The site on this cupin domain-containing protein asks a binder to satisfy two kinds of chemistry at once. The target's P146, F149, A150, C153 and P160 offer nonpolar surface on a helix and an adjoining loop, while charges of both signs lie nearby: K42 and R81 are basic, and D144, D147 and D163 acidic. A binder must cover the former without stripping water from charges it cannot pair.

Target sequence: MSGKGRRQGRPDRPGEADPSSSTPAPVFRHLDDPDVAWHKVKSQRNADGTESHVWEKWLAFSPDPPYLSLYARYDPGMIVRRHGHRSPHLVFVLEGHLDAGGRPCPPGTHIELPLGAQFGPLVAGPDGAVLFEVMLGDPRSWSDDPDAFAEACRARGVTPLPDPPLDLPAWLVDLRSRWDVGPD

Starting nanobody (VHH): QVQLVETGGGLVQPGGSLRLSCTASGFEIIFYSMNWVRQAPGKGLEWLSGIEYDSGRTYYVDSVKGRFTISRDNAKNTLYLQMNSLQPDDTAVYFCARSPTDDIGDLDAMDYWGQGTQVTVSS

Predicted structure:
Amino acid sequence: MSGKGRRQGRPDRPGEADPSSSTPAPVFRHLDDPDVAWHKVKSQRNADGTESHVWEKWLAFSPDPPYLSLYARYDPGMIVRRHGHRSPHLVFVLEGHLDAGGRPCPPGTHIELPLGAQFGPLVAGPDGAVLFEVMLGDPRSWSDDPDAFAEACRARGVTPLPDPPLDLPAWLVDLRSRWDVGPD
Amino acid sequence: QVQLVETGGGLVQPGGSLRLSCTASGFEIIFYSMNWVRQAPGKGLEWLSGIEYDSGRTYYVDSVKGRFTISRDNAKNTLYLQMNSLQPDDTAVYFCARSPTDDIGDLDAMDYWGQGTQVTVSS
Repeated sequence: MSGKGRRQGRPDRPGEADPSSSTPAPVFRHLDDPDVAWHKVKSQRNADGTESHVWEKWLAFSPDPPYLSLYARYDPGMIVRRHGHRSPHLVFVLEGHLDAGGRPCPPGTHIELPLGAQFGPLVAGPDGAVLFEVMLGDPRSWSDDPDAFAEACRARGVTPLPDPPLDLPAWLVDLRSRWDVGPD
Repeated sequence: QVQLVETGGGLVQPGGSLRLSCTASGFEIIFYSMNWVRQAPGKGLEWLSGIEYDSGRTYYVDSVKGRFTISRDNAKNTLYLQMNSLQPDDTAVYFCARSPTDDIGDLDAMDYWGQGTQVTVSS
């Protein structure tokens, strides 16, 4: 016996939750929910002086087991470097058009990136593109072909801009910080 | 033709400060991860700091964290290292190096290096 009595269910601890209330429940999010906001994550200056961005709505973010899902909008002409992720990555093209390394990806295209695979450079069409994306593990990206990105930008008169600061909701900031560590 | 040129080295007293610059030509630094590495007399290469291409996130070896600050000016195509509270064991040749990957701190991933600039910390 511990000598201190029971910690849970004890009559002298009113208000303790029923153990079944700790069972995980489904989490529902809608794109129009007030805490599901657009966040600018990539930016570029176009040849005509306008800006294009990648915008994301983060829908699920779990550190254990690790996964991330998001809804993305690429503004017209947006260029993203050829890259992969440190986990399998699934992409579904919902609207517009995405060119992936010369391969046309109209709406209805599903792209599976096994671990180690890359795609791109990605170029959004004249009406942009809308995607649903899932990373089935560590979502951090990697890239090893900056010359292809530089050429895609140069050919289109595009200047990439530094990533904007992220203003994430509190629930997501706490979860994401577990993955945003630098190399040791 | 890719080139990196470091400047700003020199002789400084202990506790002093220096700012190193690395001007790039033949490529734009916004597309690459950039690093500072040093070599003290008779020693091997020691990675000090790096800045990631897209995110601009910065990284430091523990011995310089809080004293050294990496930054870049993409419009001037120039990488900087602000060095404060310099100590005699910071005496070294300082190099900038670019990496085409996001493997920050991997010396073997760095494909182009500058010629180096000497920093000497002594009374």

Numbering is sequential along each chain and follows no antibody scheme. All structures and outcomes are model predictions, so experiments might show different effects on binding.

At the start, the binder's CDR1 loop sets I30, F31 and Y32 against the nonpolar surface. In CDR2, D54 forms salt bridges with target K42 and R81, while CDR3 residues P100, T101 and D102 rest on target P146, D144 and W142, respectively. This design is the first lead, and each round alters the current lead.

## Round 1: positions 30 and 100

Changing I to F at position 30 and P to R at position 100 is predicted to be neutral, and neither change is kept. F30 extends the contact with target P160 to L161 and P162, but R100 only grazes target S143 to P146, where proline rested on P146. Binder Y53 and D102 gain polar bonds to target R81 as F31 loses one, and Y53 reaches target F149. Gains and losses may cancel.

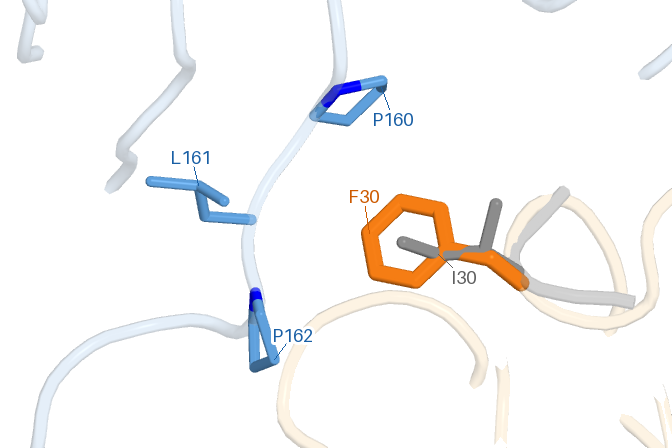
I to F at position 30, with the old side chain gray, the new one orange, and target P160, L161 and P162 blue. Here and below, any dashes link polar atoms that lie close in one sampled model; the text goes by what most predictions agree on, which may be fewer bonds.

## Round 2: position 32

Y to D at position 32 ranks far worse. The tyrosine lies against target P146 and hydrogen-bonds to D147. The variant cannot be placed reliably, but aspartate would remove the ring and bring a negative charge toward that acidic partner.

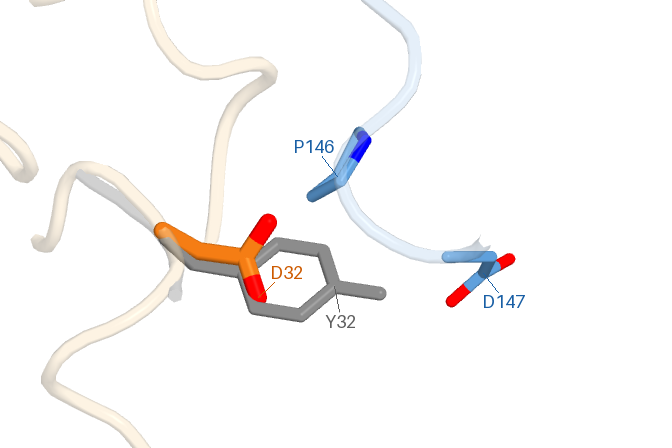
Y to D at position 32, overlaid on the earlier pose beside target P146 and D147.

## Round 3: positions 30 and 100

Pairing I to F at position 30 with P to K at position 100 ranks worse. The pose is uncertain, leaving the fate of the contacts with target P160 and P146 unknown. Only lysine in place of arginine separates this from round 1, so arginine appears better tolerated alongside F30.

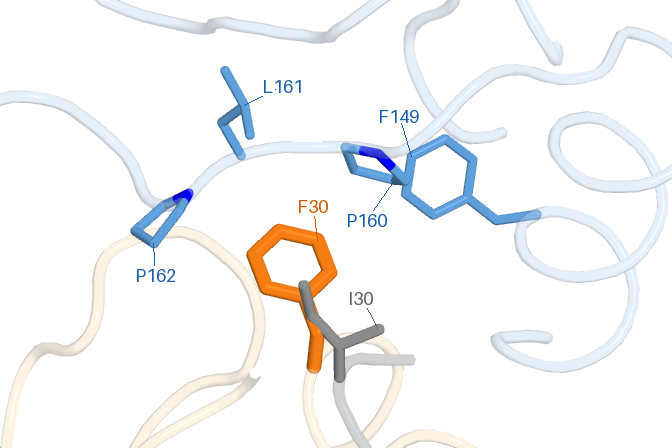
I to F at position 30, with target F149, P160, L161 and P162.

## Round 4: positions 32 and 55

Together, Y to H at position 32 and S to K at position 55 are predicted to be strongly deleterious. No dependable pose emerges. Histidine may fall short of target D147, or lysine may disturb the backbone hydrogen bond between S55 and target D163; the effects cannot be separated.

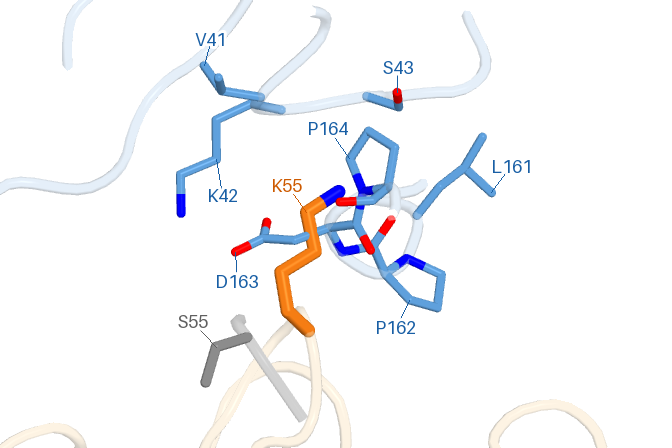
S to K at position 55, overlaid on the earlier pose near target K42, P162 and D163.

## Round 5: positions 53 and 55

With Y to F at position 53 and S to N at position 55, the design ranks far worse. The original residues meet target R81 and D163, respectively. Removing a hydroxyl and introducing an amide are modest changes, yet the binder's placement becomes uncertain, and either could be responsible.

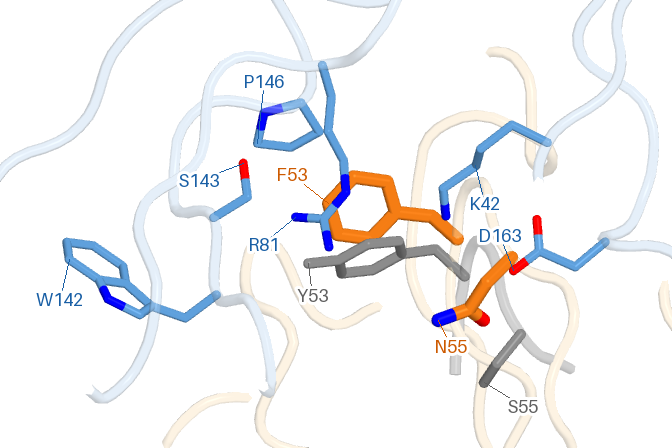
Y to F at position 53 and S to N at position 55, with target residues including K42, R81 and D163.

## Round 6: positions 53 and 101

Y to I at position 53 with T to V at position 101 is predicted to be strongly deleterious. Both put purely aliphatic groups where hydroxyl-bearing residues met charged ones, target R81 and D144. That mismatch is plausible, though there is no trustworthy pose to confirm it.

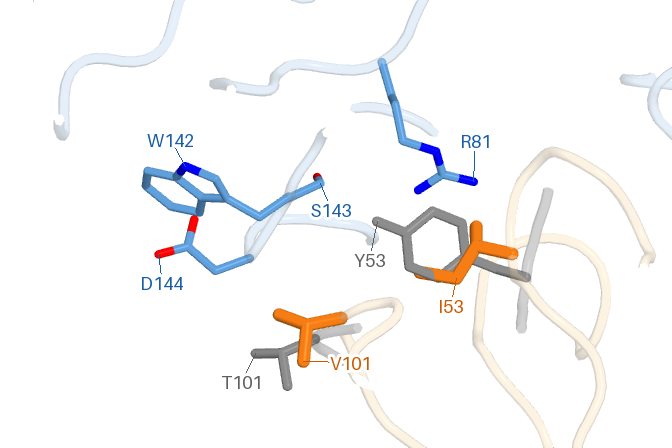
Y to I at position 53 and T to V at position 101, with target R81, W142, S143 and D144.

## Round 7: position 102

The design ranks far worse after D to Y at position 102. The aspartate sits against target W142, and the variant has no settled pose. Although an aromatic ring might seem a natural partner for tryptophan, this position may need a small or negatively charged side chain.

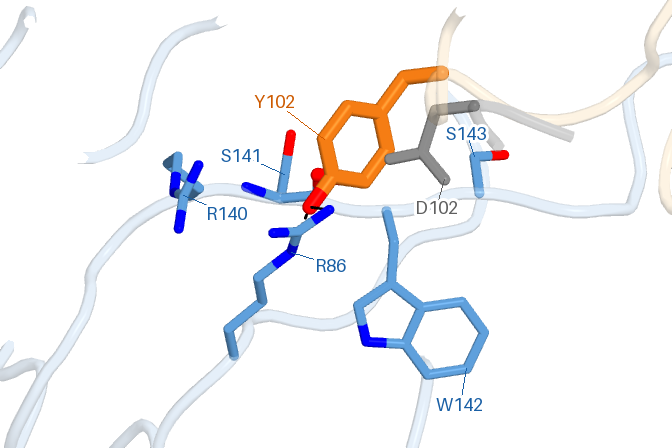
D to Y at position 102, with target R86, R140, S141, W142 and S143.

## Round 8: position 53

On its own, Y to I at position 53 ranks far worse, so this change could suffice to explain round 6. The pose is again unresolved. Branched isoleucine may fit poorly where the flat ring lay against target R81, or it may distort the binder's loop.

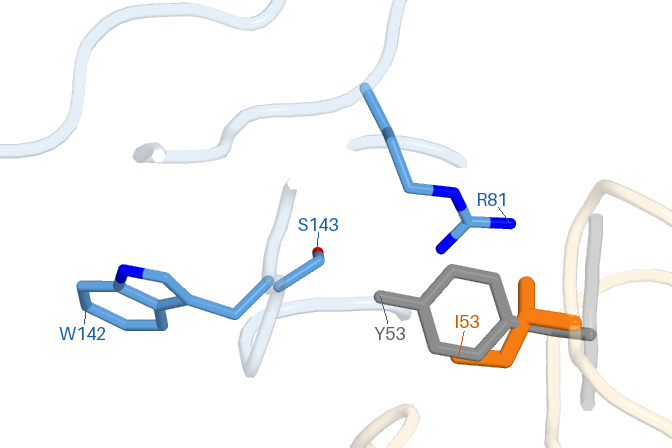
Y to I at position 53, with target R81, W142 and S143.

## Round 9: positions 32 and 104

Combining Y to F at position 32 with I to T at position 104 is predicted to be strongly deleterious. Phenylalanine lacks a hydroxyl to offer target D147, whereas I104 only brushes target P183. Suspicion falls on the lost hydrogen bond, but a paired change without a reliable pose cannot establish this.

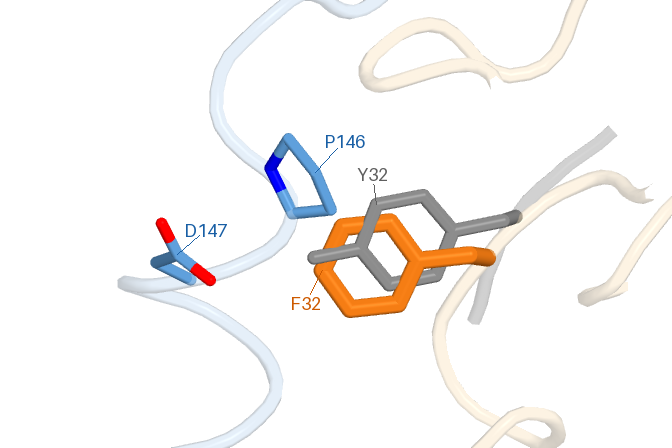
Y to F at position 32, beside target P146 and D147.

## Round 10: position 55

S to I at position 55 ranks far worse. Serine makes a backbone hydrogen bond to target D163, and the variant's contacts cannot be assigned. A bulky nonpolar group may prevent such a close approach to a charged residue.

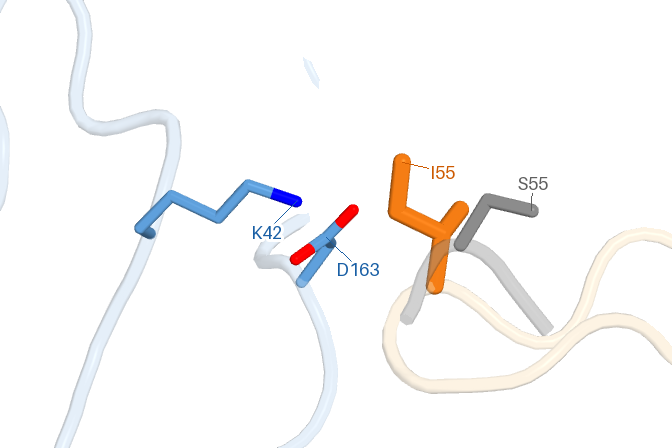
S to I at position 55, overlaid on the earlier pose near target K42 and D163.

## Round 11: position 100

P to Y at position 100 is predicted to be beneficial, and the variant becomes the current lead. Proline rested on target P146, whereas tyrosine only skims S143 to P146. Elsewhere, binder Y53 gains a hydrogen bond to target R81 and contact with F149, and binder D102 gains a salt bridge to R81. The backbone hydrogen bonds from binder F31 and S55 disappear. Replacing proline may let the loops settle differently, but the same gains accompany the neutral round 1, so they are an incomplete explanation.

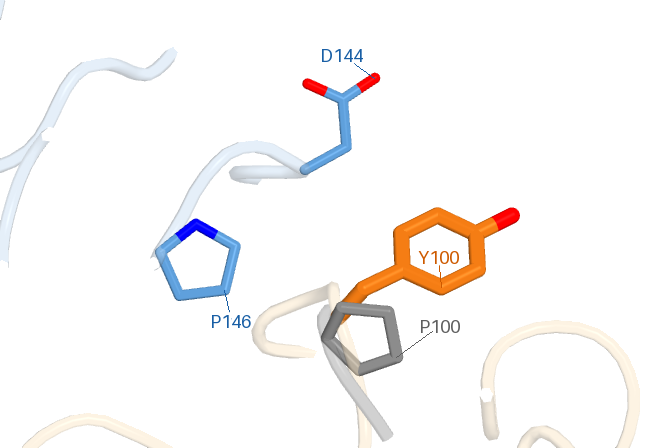
P to Y at position 100, with target D144 and P146.

## Round 12: position 31

F to M at position 31 ranks far worse than the current lead. The phenyl ring spans target F149, A150, C153 and P160. Methionine yields no convincing pose, suggesting that this patch needs a broad, rigid shape as well as hydrophobicity.

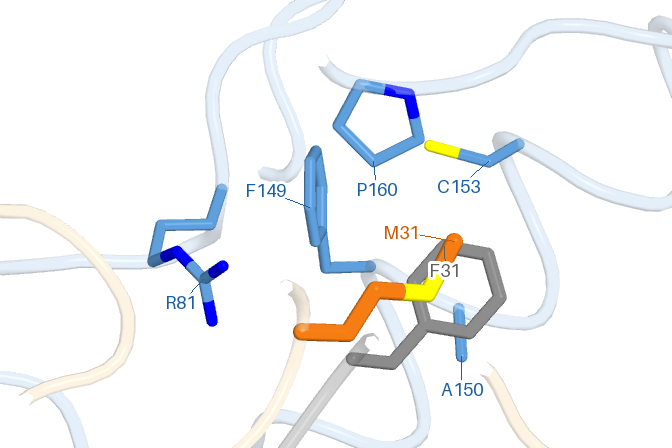
F to M at position 31, among target R81, F149, A150, C153 and P160.

## Round 13: position 54

Reversing a charge, D to K at position 54, is predicted to be strongly deleterious. In the current lead, D54 pairs with target K42 and shares a backbone hydrogen bond with target D163, despite their like charges. The variant cannot be positioned with confidence, but repulsion from target K42 and nearby R81 probably outweighs any attraction to D163.

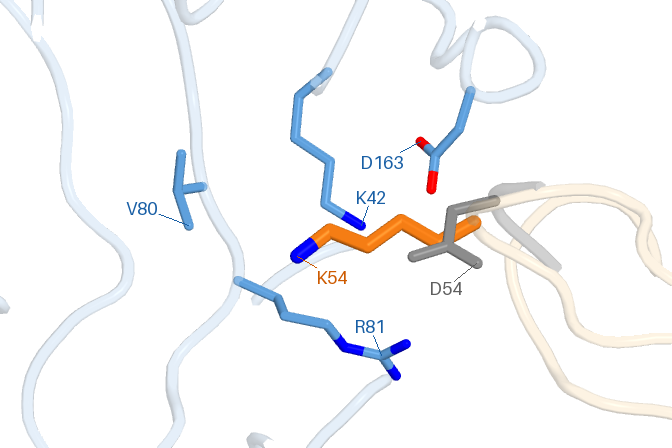
D to K at position 54, overlaid on the earlier pose near target K42, V80, R81 and D163.

## Round 14: positions 33 and 103

S to N at position 33 with D to R at position 103 ranks better, and both are carried forward. Position 33 has no persistent target contact before or after, and R103 gives up the aspartate's faint contact with target R86. The contacts do not explain the gain, and neither change can be credited alone.

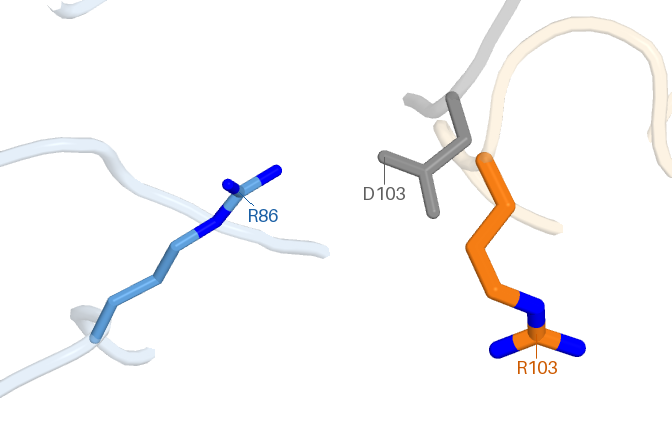
D to R at position 103, with target R86.

## Round 15: position 101

T to S at position 101 is predicted to be neutral, so threonine stays. Without the methyl group, packing against target D144 fades to a light touch on S143 and D144. Binder Y100 now leans on D144, which may compensate.

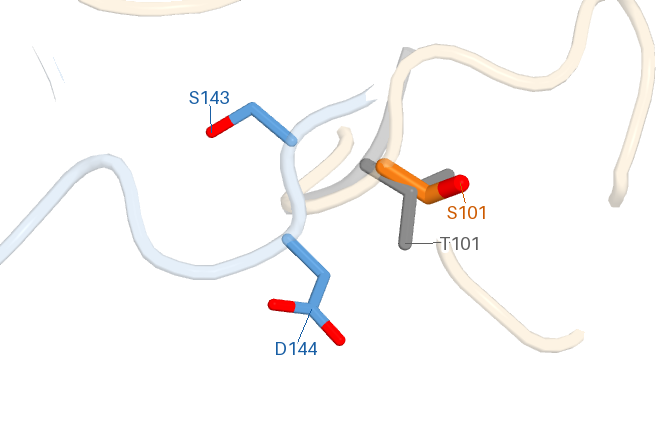
T to S at position 101, beside target S143 and D144.

## Round 16: positions 31 and 55

A variant carrying F to M at position 31 and S to N at position 55 ranks far worse. It replaces the ring on the target's nonpolar patch and the serine lying against target D163, and its pose is indeterminate. Given round 12, methionine could account for the decline, leaving asparagine's effect unknown.

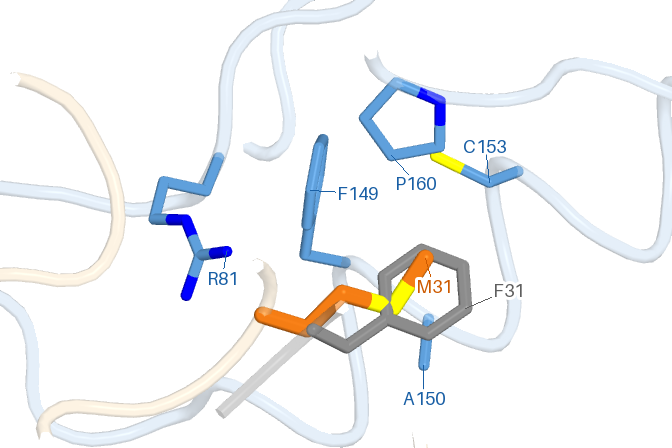
F to M at position 31, with target R81, F149, A150, C153 and P160.

## Round 17: positions 52 and 53

E to W at position 52 with Y to G at position 53 is predicted to be beneficial, and both enter the current lead. Neither new residue holds a steady target contact, nor did E52, and the tyrosine's contacts with target R81 and F149 vanish. However, binder D54 gains a salt bridge to R81 and packs against target F149 and P160. It also leaves target D163, shedding a like-charge approach along with packing and a backbone hydrogen bond. Glycine may permit a loop shape that isoleucine cannot, although tryptophan or the removal of glutamate could also contribute.

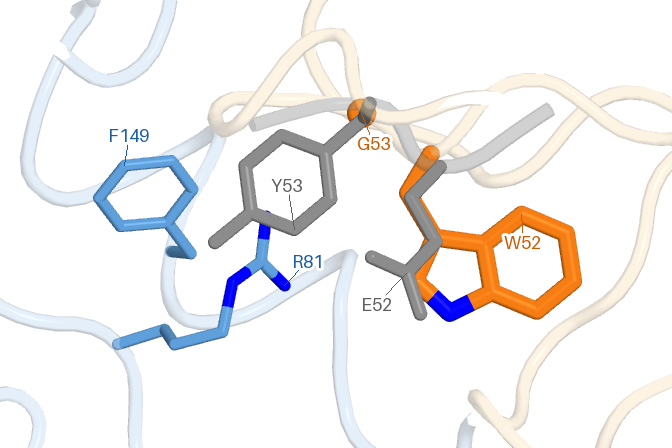
E to W at position 52 and Y to G at position 53, with target R81 and F149.

## Round 18: position 111

D to N at position 111 ranks better and is kept. Neither residue makes lasting contact with the target, but binder Y32 gains packing against target A150 while binder Y100 loses it against target P146. Removing the charge may adjust the loops indirectly; the contacts leave the cause open.

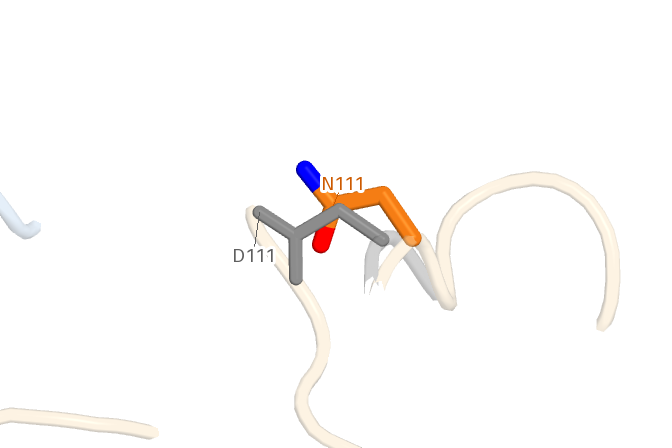
D to N at position 111, with no target residue close enough to draw.

## What the predictions favor

The best design overall ranks far better than the start and has a confidently modelled interface. It carries N33, W52, G53, Y100, R103 and N111.

Final sequence: QVQLVETGGGLVQPGGSLRLSCTASGFEIIFYNMNWVRQAPGKGLEWLSGIWGDSGRTYYVDSVKGRFTISRDNAKNTLYLQMNSLQPDDTAVYFCARSYTDRIGDLDAMNYWGQGTQVTVSS

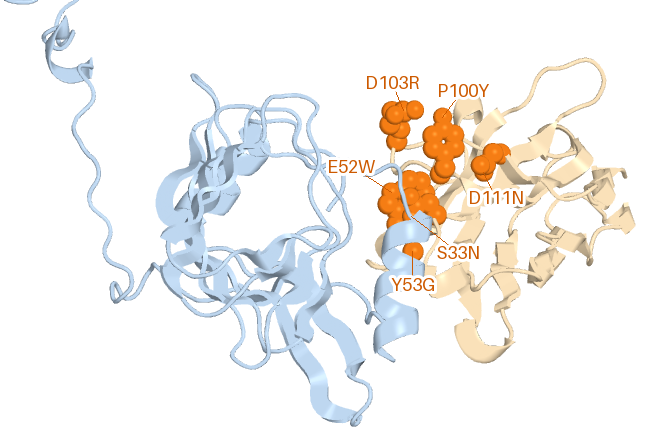
The final complex, with the target pale blue, the binder pale orange, and side chains that differ from the start as orange spheres.

None of the retained changes supplies a main contact, so the predictions favor preserving the contacting residues while varying their neighbors. In CDR1, that means a hydrophobic I30 on target P160, an aromatic F31 across the nonpolar patch, and Y32 covering target P146 and A150 while hydrogen-bonding to D147. In CDR2, they favor an acidic D54 paired with target K42 and R81, and a small S55 bonded backbone to backbone with target D163, which also forms a salt bridge with binder R57. In CDR3, threonine or serine suits position 101 beside target D144, a compact, acidic D102 lies on target W142 and hydrogen-bonds to the S143 backbone, and nonpolar I104 meets target P183.

The predictions disfavor methionine at binder position 31, aspartate at 32, isoleucine at 53 or 55, lysine at 54 and tyrosine at 102. Position 53 can nevertheless do without its ring, at least when glycine there is paired with tryptophan at 52.